The target was a pyridoxamine 5'-phosphate oxidase N-terminal domain-containing protein from Chloroflexota: MSRRRNPARWRAIEARLSRESTIWLATVRADGRPHLVPLWYVWLDEKLYVCTGSRTQKYTNMYNNQNVALALPDAANVVVIEGEAHTAGRALVESLAEHFYHKYEWDFRYDETADWRLIEITPFKIMAWGDGYDGQEGIRVW

The starting design was a 65-residue minibinder: MTQEEKEAFMDEFFEVMGLHEAALAAGRDDAETQRLRARQNALYKELGDNPELMAEHDKYESRSH

Structure prediction before any mutation:
Amino acid sequence: MSRRRNPARWRAIEARLSRESTIWLATVRADGRPHLVPLWYVWLDEKLYVCTGSRTQKYTNMYNNQNVALALPDAANVVVIEGEAHTAGRALVESLAEHFYHKYEWDFRYDETADWRLIEITPFKIMAWGDGYDGQEGIRVW
Amino acid sequence: MTQEEKEAFMDEFFEVMGLHEAALAAGRDDAETQRLRARQNALYKELGDNPELMAEHDKYESRSH
């Protein structure tokens, strides 16, 4: 809804999501403590994709509690996302692997350092403020 | 807990989670899939209730890409 009321602002937010190299991901541990790490990501079709090893804290956290928050690194030009994390559908794996390769020269299908899982994060709230933004609260993606 | 007991817990925890994930990916909802879900939930609760297991779980990090 906010994106339809303010399309230039939404295009600016999407442009930043497309070009940034890293994002901070917050997940919830089994004991309720937050876990916060930076990682690579792809923004595609209004969803955010990350790759995690299946034997990691962040994978455990997202598998058992799908609520996540994310933030781009620039604290002066803020983008904050709240969303739900789910294992990406198998049909997306080849396409997303190509997007990760194009962005990072890295293909998770062939990296033997971990048992990589592709995670799809569906935003339900995006907030942005700073230079070039109106300081409005979140936007609904659906 | 001994170190061996903590490691055995972690091995079962990741194995059960992986088996449950594979069953869901295959579209299964049979009795074995339901048993895996229940076991995974029980292990997850035990992990969260046990500071020694949480400390062991904290060791499971990978390089972020």
């Amino acid at each position: 809804m906010s994106r339809r009321r303010n399309p230039a602002r939404w295009r600016a937010i999407e442009a930043r999501l497309s070009r940034e190299s890293t994002i901070w991901l917050a997940t919830v541990r089994a004991d309720g403590r937050p876990h916060l790490v930076p990682l690579w990501y792809v923004w595609l079709d209004e969803k955010l994709y990350v790759c995690t090893g299946s034997r990691t804290q962040k994978y455990t956290n997202m598998y058992n509690n799908q609520n996540v928050a994310l933030a781009l690194p620039d604290a002066a030009n803020v983008v904050v996302i709240e969303g739900e994390a789910h294992t990406a559908g198998r049909a997306l794996v080849e396409s997303l692997a190509e997007h990760f390769y194009h962005k990072y020269e890295w293909d998770f299908r062939y990296d033997e350092t971990a048992d990589w899982r592709l995670i799809e994060i569906t935003p339900f709230k995006i907030m942005a403020w700073g230079d070039g933004y109106d300081g409005q609260e979140g936007i609904r993606v659906w | 807990m001994t170190q061996e007991e903590k490691e055995a817990f972690m091995d079962e925890f990741f194995e059960v989670m992986g088996l449950h994930e594979a069953a869901l990916a295959a579209g299964r909802d049979d009795a074995e899939t339901q048993r895996l879900r229940a076991r995974q939930n029980a292990l997850y609760k035990e992990l969260g209730d046990n500071p020694e297991l949480m400390a062991e779980h904290d060791k499971y990090e990978s390089r972020s890409h």

The binder's first helix lay against target Arg55, Tyr59, Thr60, Tyr63 and Arg117. Its second reached target Ala30 and Asn64, and its third met target Arg29, Asp31, Arg33, Gln57 and Thr60. A tail then ran out to target Trp40, Trp106 and Trp116. Nothing was measured in a lab: every structure and every effect described here came from computation.

## Variant 1: Glu21 to Ile

Mutating binder glutamate 21 to isoleucine was predicted to be very harmful. From the first helix, the glutamate had formed a salt bridge with target Arg117, hydrogen-bonded to target Tyr59 and rested against target Tyr63. Isoleucine offers neither a charge nor a side-chain hydrogen bond, which may explain the damage. The variant could not be placed reliably on the target, so its own contacts were unknown.

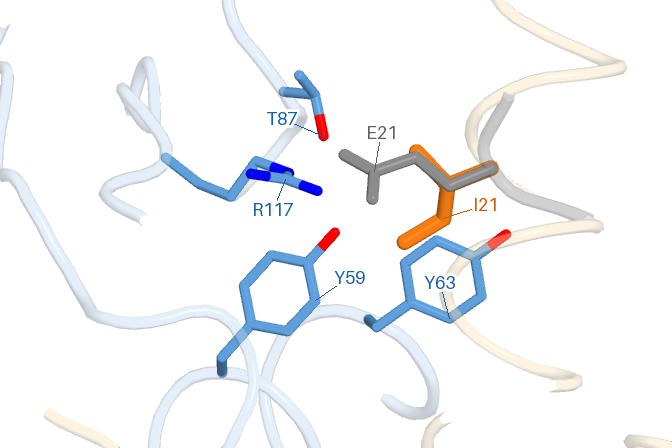
Binder glutamate 21 (gray) to isoleucine (orange), with the variant overlaid on the earlier design's pose and target Tyr59, Tyr63 and Arg117 in blue. Only one of the repeated predictions is pictured each time, with dashes for its possible hydrogen bonds; only those that persist from model to model count as bonds in the text.

## Variant 2: Phe14 to Glu

Changing phenylalanine 14 to glutamate, also in the binder's first helix, was predicted to do severe harm. The ring had lain against target Arg55, and without it no trustworthy binding arrangement emerged. An acid might seem a natural partner for arginine, but arginine also has a flat face that suits aromatic rings, and that packing was probably what counted here.

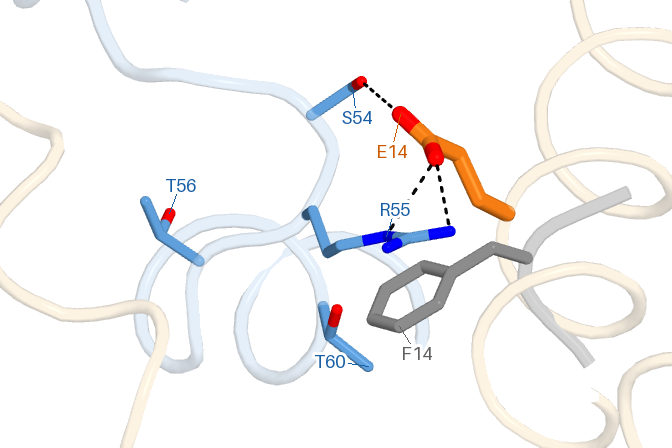
Binder phenylalanine 14 to glutamate, near target Arg55, Thr56 and Thr60.

## Variant 3: His20 to Ile

The binder mutation histidine 20 to isoleucine came out as harmful in the prediction. Histidine had hydrogen-bonded to target Tyr63, which isoleucine only grazed. Its neighbours in the first helix suffered too: binder Met17 stopped packing against target Thr60, and binder Glu21 lost its backbone hydrogen bond to target Tyr63. The histidine may have helped seat this stretch of helix.

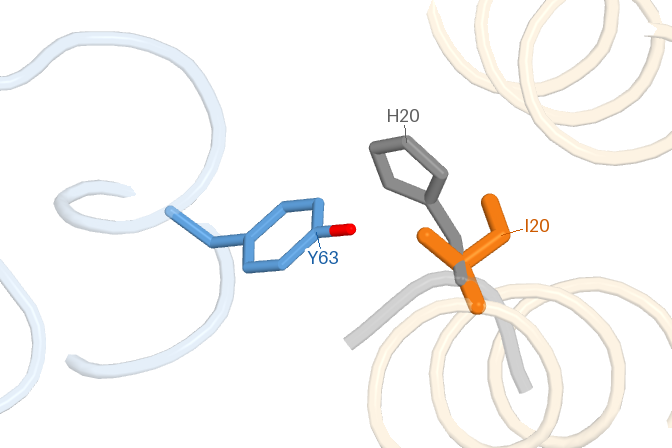
Binder histidine 20 to isoleucine, beside target Tyr63.

## Variant 4: Ser62 to Asn

In the binder's tail, serine 62 to asparagine was predicted to be harmless. Serine had brushed target Thr56 and Lys58, while the larger asparagine settled against Thr56. The closer contact brought no clear benefit, and the starting design remained the running best.

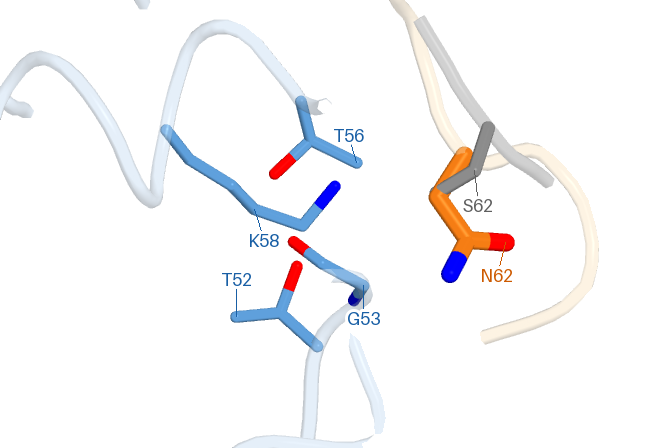
Binder serine 62 to asparagine, near target Thr52, Thr56 and Lys58.

## Variant 5: Tyr44 to Val

The prediction for tyrosine 44 to valine, in the binder's second helix, was neutral. Tyrosine had spanned target Ala30 and Asn64, whereas valine reached only Asn64. A small hydrophobic side chain apparently sufficed, but it offered no advantage and was not kept.

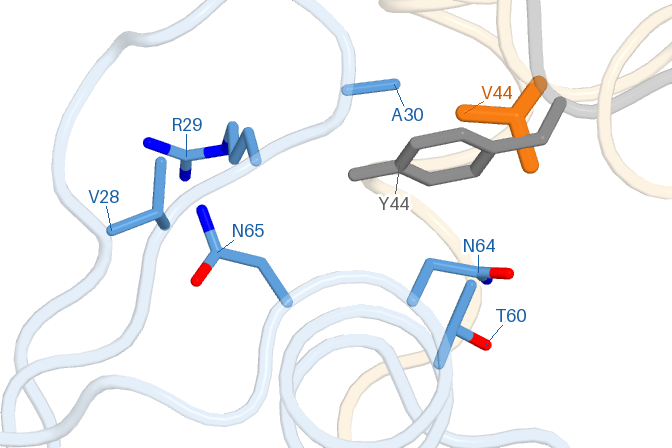
Binder tyrosine 44 to valine, near target Ala30, Thr60 and Asn64.

## Variant 6: Gly48 to Tyr

Further along that helix, binder glycine 48 to tyrosine was predicted to be very harmful. Glycine had scarcely met target Ala30 and Asp31, and tyrosine pressed against both. Although some contacts appeared elsewhere, binder Leu47 lost its hold on target Ala30. A bulky ring may have crowded the helix where this target loop needed room.

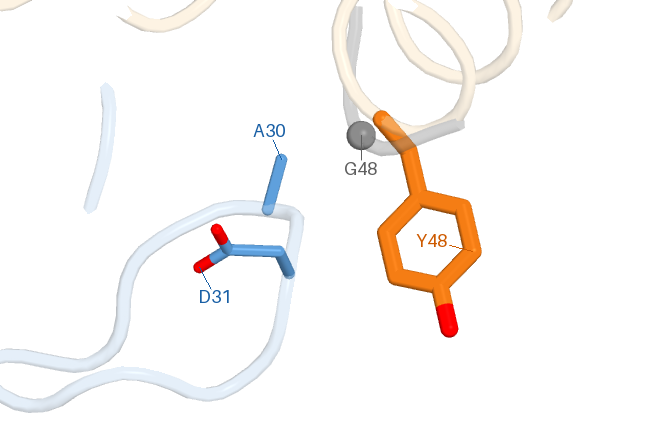
Binder glycine 48 to tyrosine, beside target Ala30 and Asp31.

## Variant 7: Tyr60 to His

Switching binder tyrosine 60 to histidine made little predicted difference. This tail residue hydrogen-bonded to target Gln57 backbone to backbone, a link that survived the change of ring. Binder His57 and Asp58 adjusted their hydrogen bonding to the same glutamine, with no net gain, and tyrosine stayed.

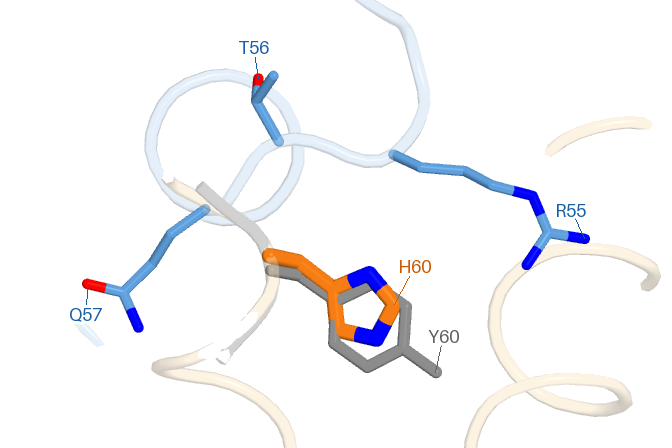
Binder tyrosine 60 to histidine, near target Arg55, Thr56 and Gln57.

## Variant 8: Met54 to Leu

In the binder's third helix, methionine 54 to leucine was predicted to be helpful, and this variant became the running best. Methionine had touched target Arg29 and Asp31, while leucine kept only Asp31. Binder His57 gained a hydrogen bond to target Gln57. Binder Asp58 exchanged its backbone hydrogen bond to that glutamine for a side-chain one and lost its salt bridge to target Arg33. The shorter, less flexible leucine may have let the helix settle better, though the contacts alone did not establish why.

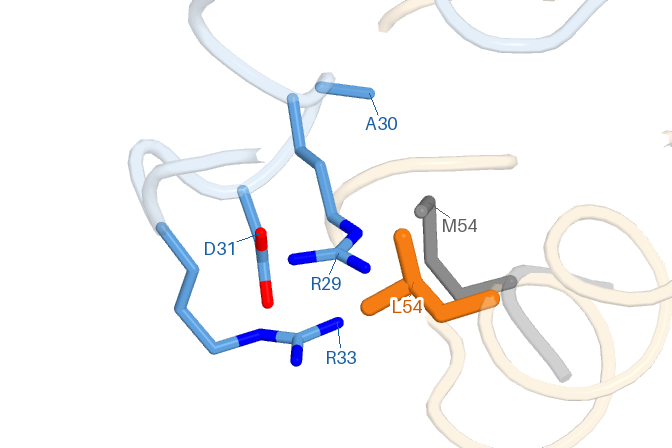
Binder methionine 54 to leucine, near target Arg29, Asp31 and Arg33.

## Variant 9: Ser64 to Thr

Near the binder's end, serine 64 to threonine was helpful in the prediction and joined Leu54 in the running best. Serine had made no lasting contact, but threonine paired its backbone with that of target Trp40. Binder Glu61 also gained a salt bridge to target Lys58, and binder His65 a backbone hydrogen bond to target Thr52, although binder His57 lost its hydrogen bond to target Gln57. Threonine branches close to the backbone, which may have steered the tail into an extended shape that suited this surface.

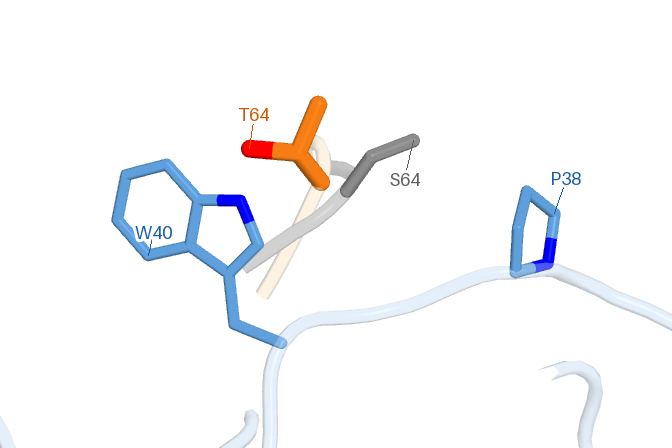
Binder serine 64 to threonine, beside target Pro38 and Trp40.

## Variant 10: Gln40 to Glu

Turning binder glutamine 40 to glutamate was predicted to be harmless, and the running best stood. From the second helix, glutamine had hydrogen-bonded to target Asn64. Glutamate instead leaned on target Tyr63 and hydrogen-bonded to it, while binder Glu21 lost its backbone bond to that tyrosine. The exchange of partners seemed roughly even.

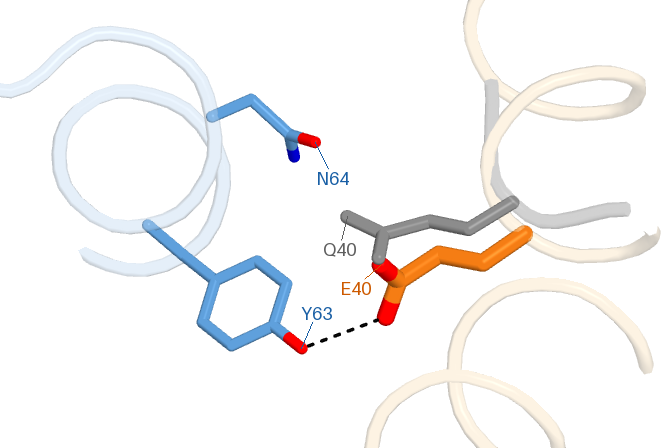
Binder glutamine 40 to glutamate, beside target Tyr63 and Asn64.

## Variant 11: Gln40 to His

At the same binder position, glutamine 40 to histidine was predicted to help and was carried forward. Histidine preserved the hydrogen bond to target Asn64 while adding packing against target Tyr63. Elsewhere, binder Glu21 closed in on target Tyr59, and binder Glu61 on target His35. A polar ring plausibly did better because it served both Tyr63 and Asn64, where glutamine and glutamate had each engaged one or the other.

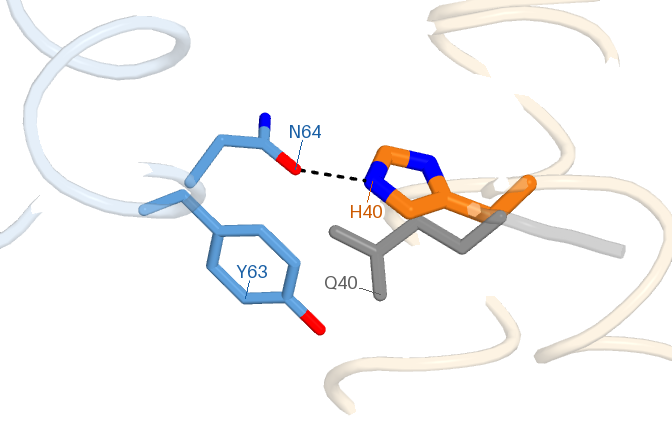
Binder glutamine 40 to histidine, beside target Tyr63 and Asn64.

## Variant 12: Tyr60 to Phe

Binder tyrosine 60 to phenylalanine had a neutral predicted effect and was not adopted. Removing the hydroxyl left the backbone hydrogen bond to target Gln57 intact. Together with the earlier histidine variant at this position, that suggested the choice of ring mattered little.

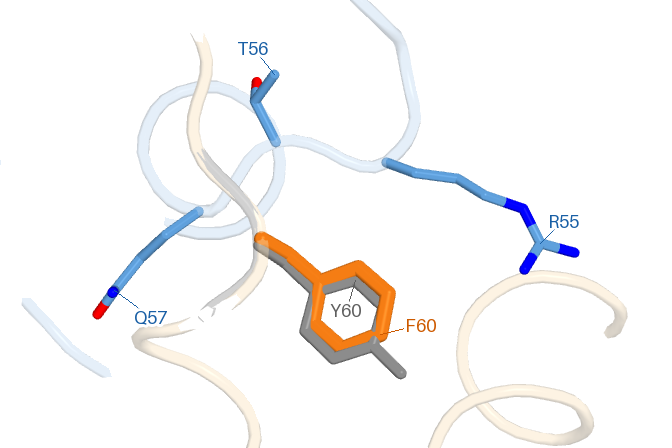
Binder tyrosine 60 to phenylalanine, near target Arg55, Thr56 and Gln57.

## Variant 13: Thr64 to Lys

The prediction found binder threonine 64 to lysine harmless. In the running best, threonine both rested against target Trp40 and bonded to its backbone. Lysine gave this up for a faint touch on target Trp116, and binder His65 lost its bond to target Thr52. The contacts did not explain why this cost so little, and the result cast doubt on those bonds, or on branching, as the source of threonine's earlier benefit. Threonine was retained.

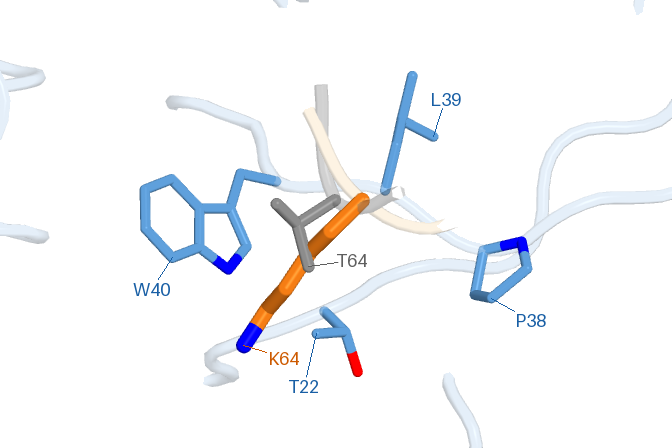
Binder threonine 64 to lysine, near target Pro38, Leu39 and Trp40.

## Variant 14: Leu54 to Glu

Mutating binder leucine 54 to glutamate was predicted to be harmful, so leucine stayed. Packing against target Asp31 gave way to salt bridges with target Arg29 and Arg33, and binder Tyr44 and His57 picked up contacts. In the first helix, however, binder Asp11, Met17 and Glu21 lost interactions with target Arg55, Thr60 and Tyr59, respectively. The new charge may have pulled the binder out of position, or sat uneasily near the acidic target Asp31.

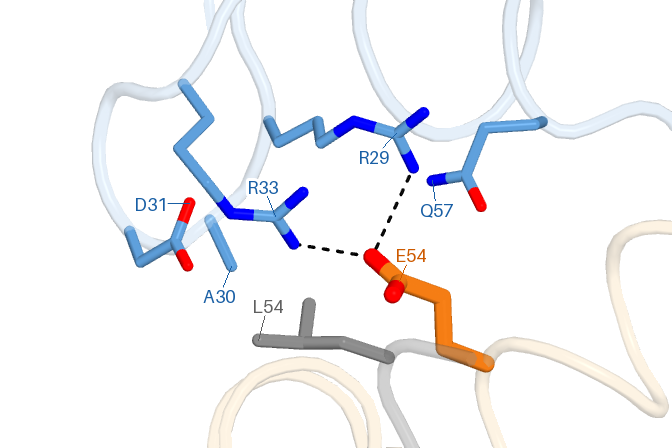
Binder leucine 54 to glutamate, near target Arg29, Asp31 and Arg33.

## Variant 15: Asp11 to Ser

In the binder's first helix, aspartate 11 to serine was predicted to be harmless. The salt bridge to target Arg55 disappeared, and serine found no stable partner. Salt bridges often add little when water competes for both charges, which may have applied here. The running best kept its aspartate.

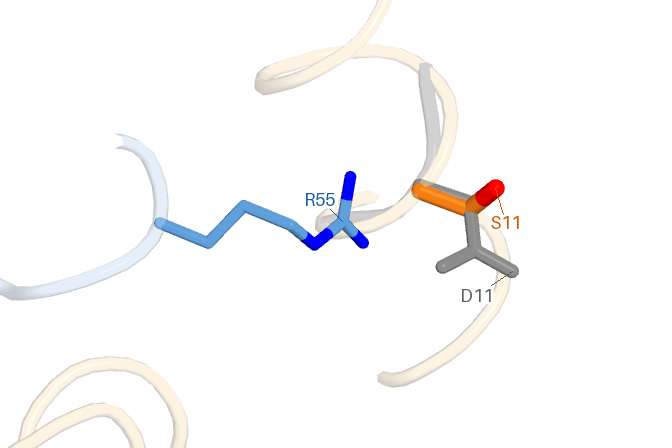
Binder aspartate 11 to serine, beside target Arg55.

## Variant 16: Ser62 to Arg

Changing binder serine 62 to arginine left the prediction essentially unchanged, and the mutation was dropped. Serine had skimmed target Thr52, Thr56 and Lys58, while arginine made no persistent contact. As with asparagine, the side chain at this tail position seemed to contribute little.

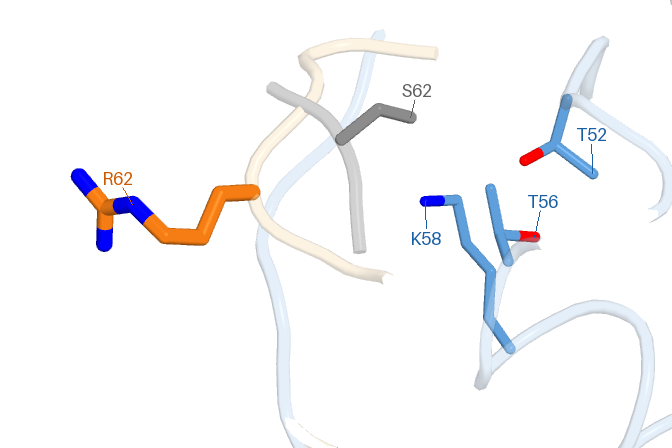
Binder serine 62 to arginine, near target Thr52, Thr56 and Lys58.

## What this target wanted

The best design overall combined methionine 54 to leucine, serine 64 to threonine and glutamine 40 to histidine: MTQEEKEAFMDEFFEVMGLHEAALAAGRDDAETQRLRARHNALYKELGDNPELLAEHDKYESRTH

It was predicted to be far better than the start, with a confidently modelled interface.

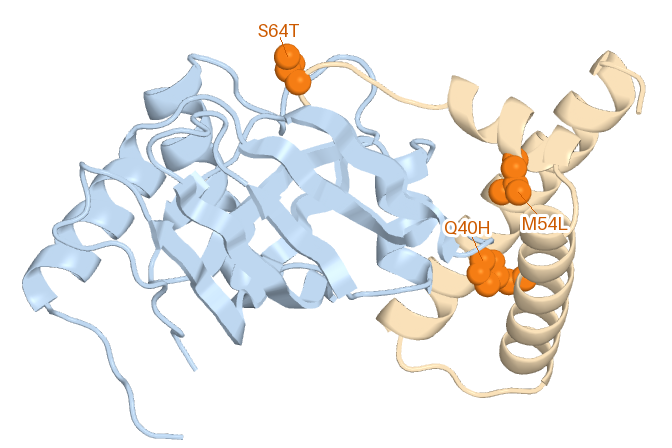
The final complex, with the target pale blue, the binder pale orange and the side chains that differ from the start as orange spheres.

The predictions favored a binder whose first helix kept an aromatic Phe14 against target Arg55, a hydrogen-bonding His20 at target Tyr63, and an acidic Glu21 reaching target Tyr59 and Arg117. They preferred a polar ring at binder position 40, spanning target Tyr63 and Asn64, and a compact hydrophobic leucine at binder position 54, beside target Asp31. In the binder's tail, threonine did better than serine at position 64, with lysine about as good as threonine. Binder positions 11, 44, 60 and 62 tolerated the substitutions tried.

On the binder, the predictions argued against replacing the polar residues at 20 and 21 with isoleucine, putting a bulky ring in place of Gly48, and introducing glutamate at 14 or 54, however inviting the target's nearby arginines looked.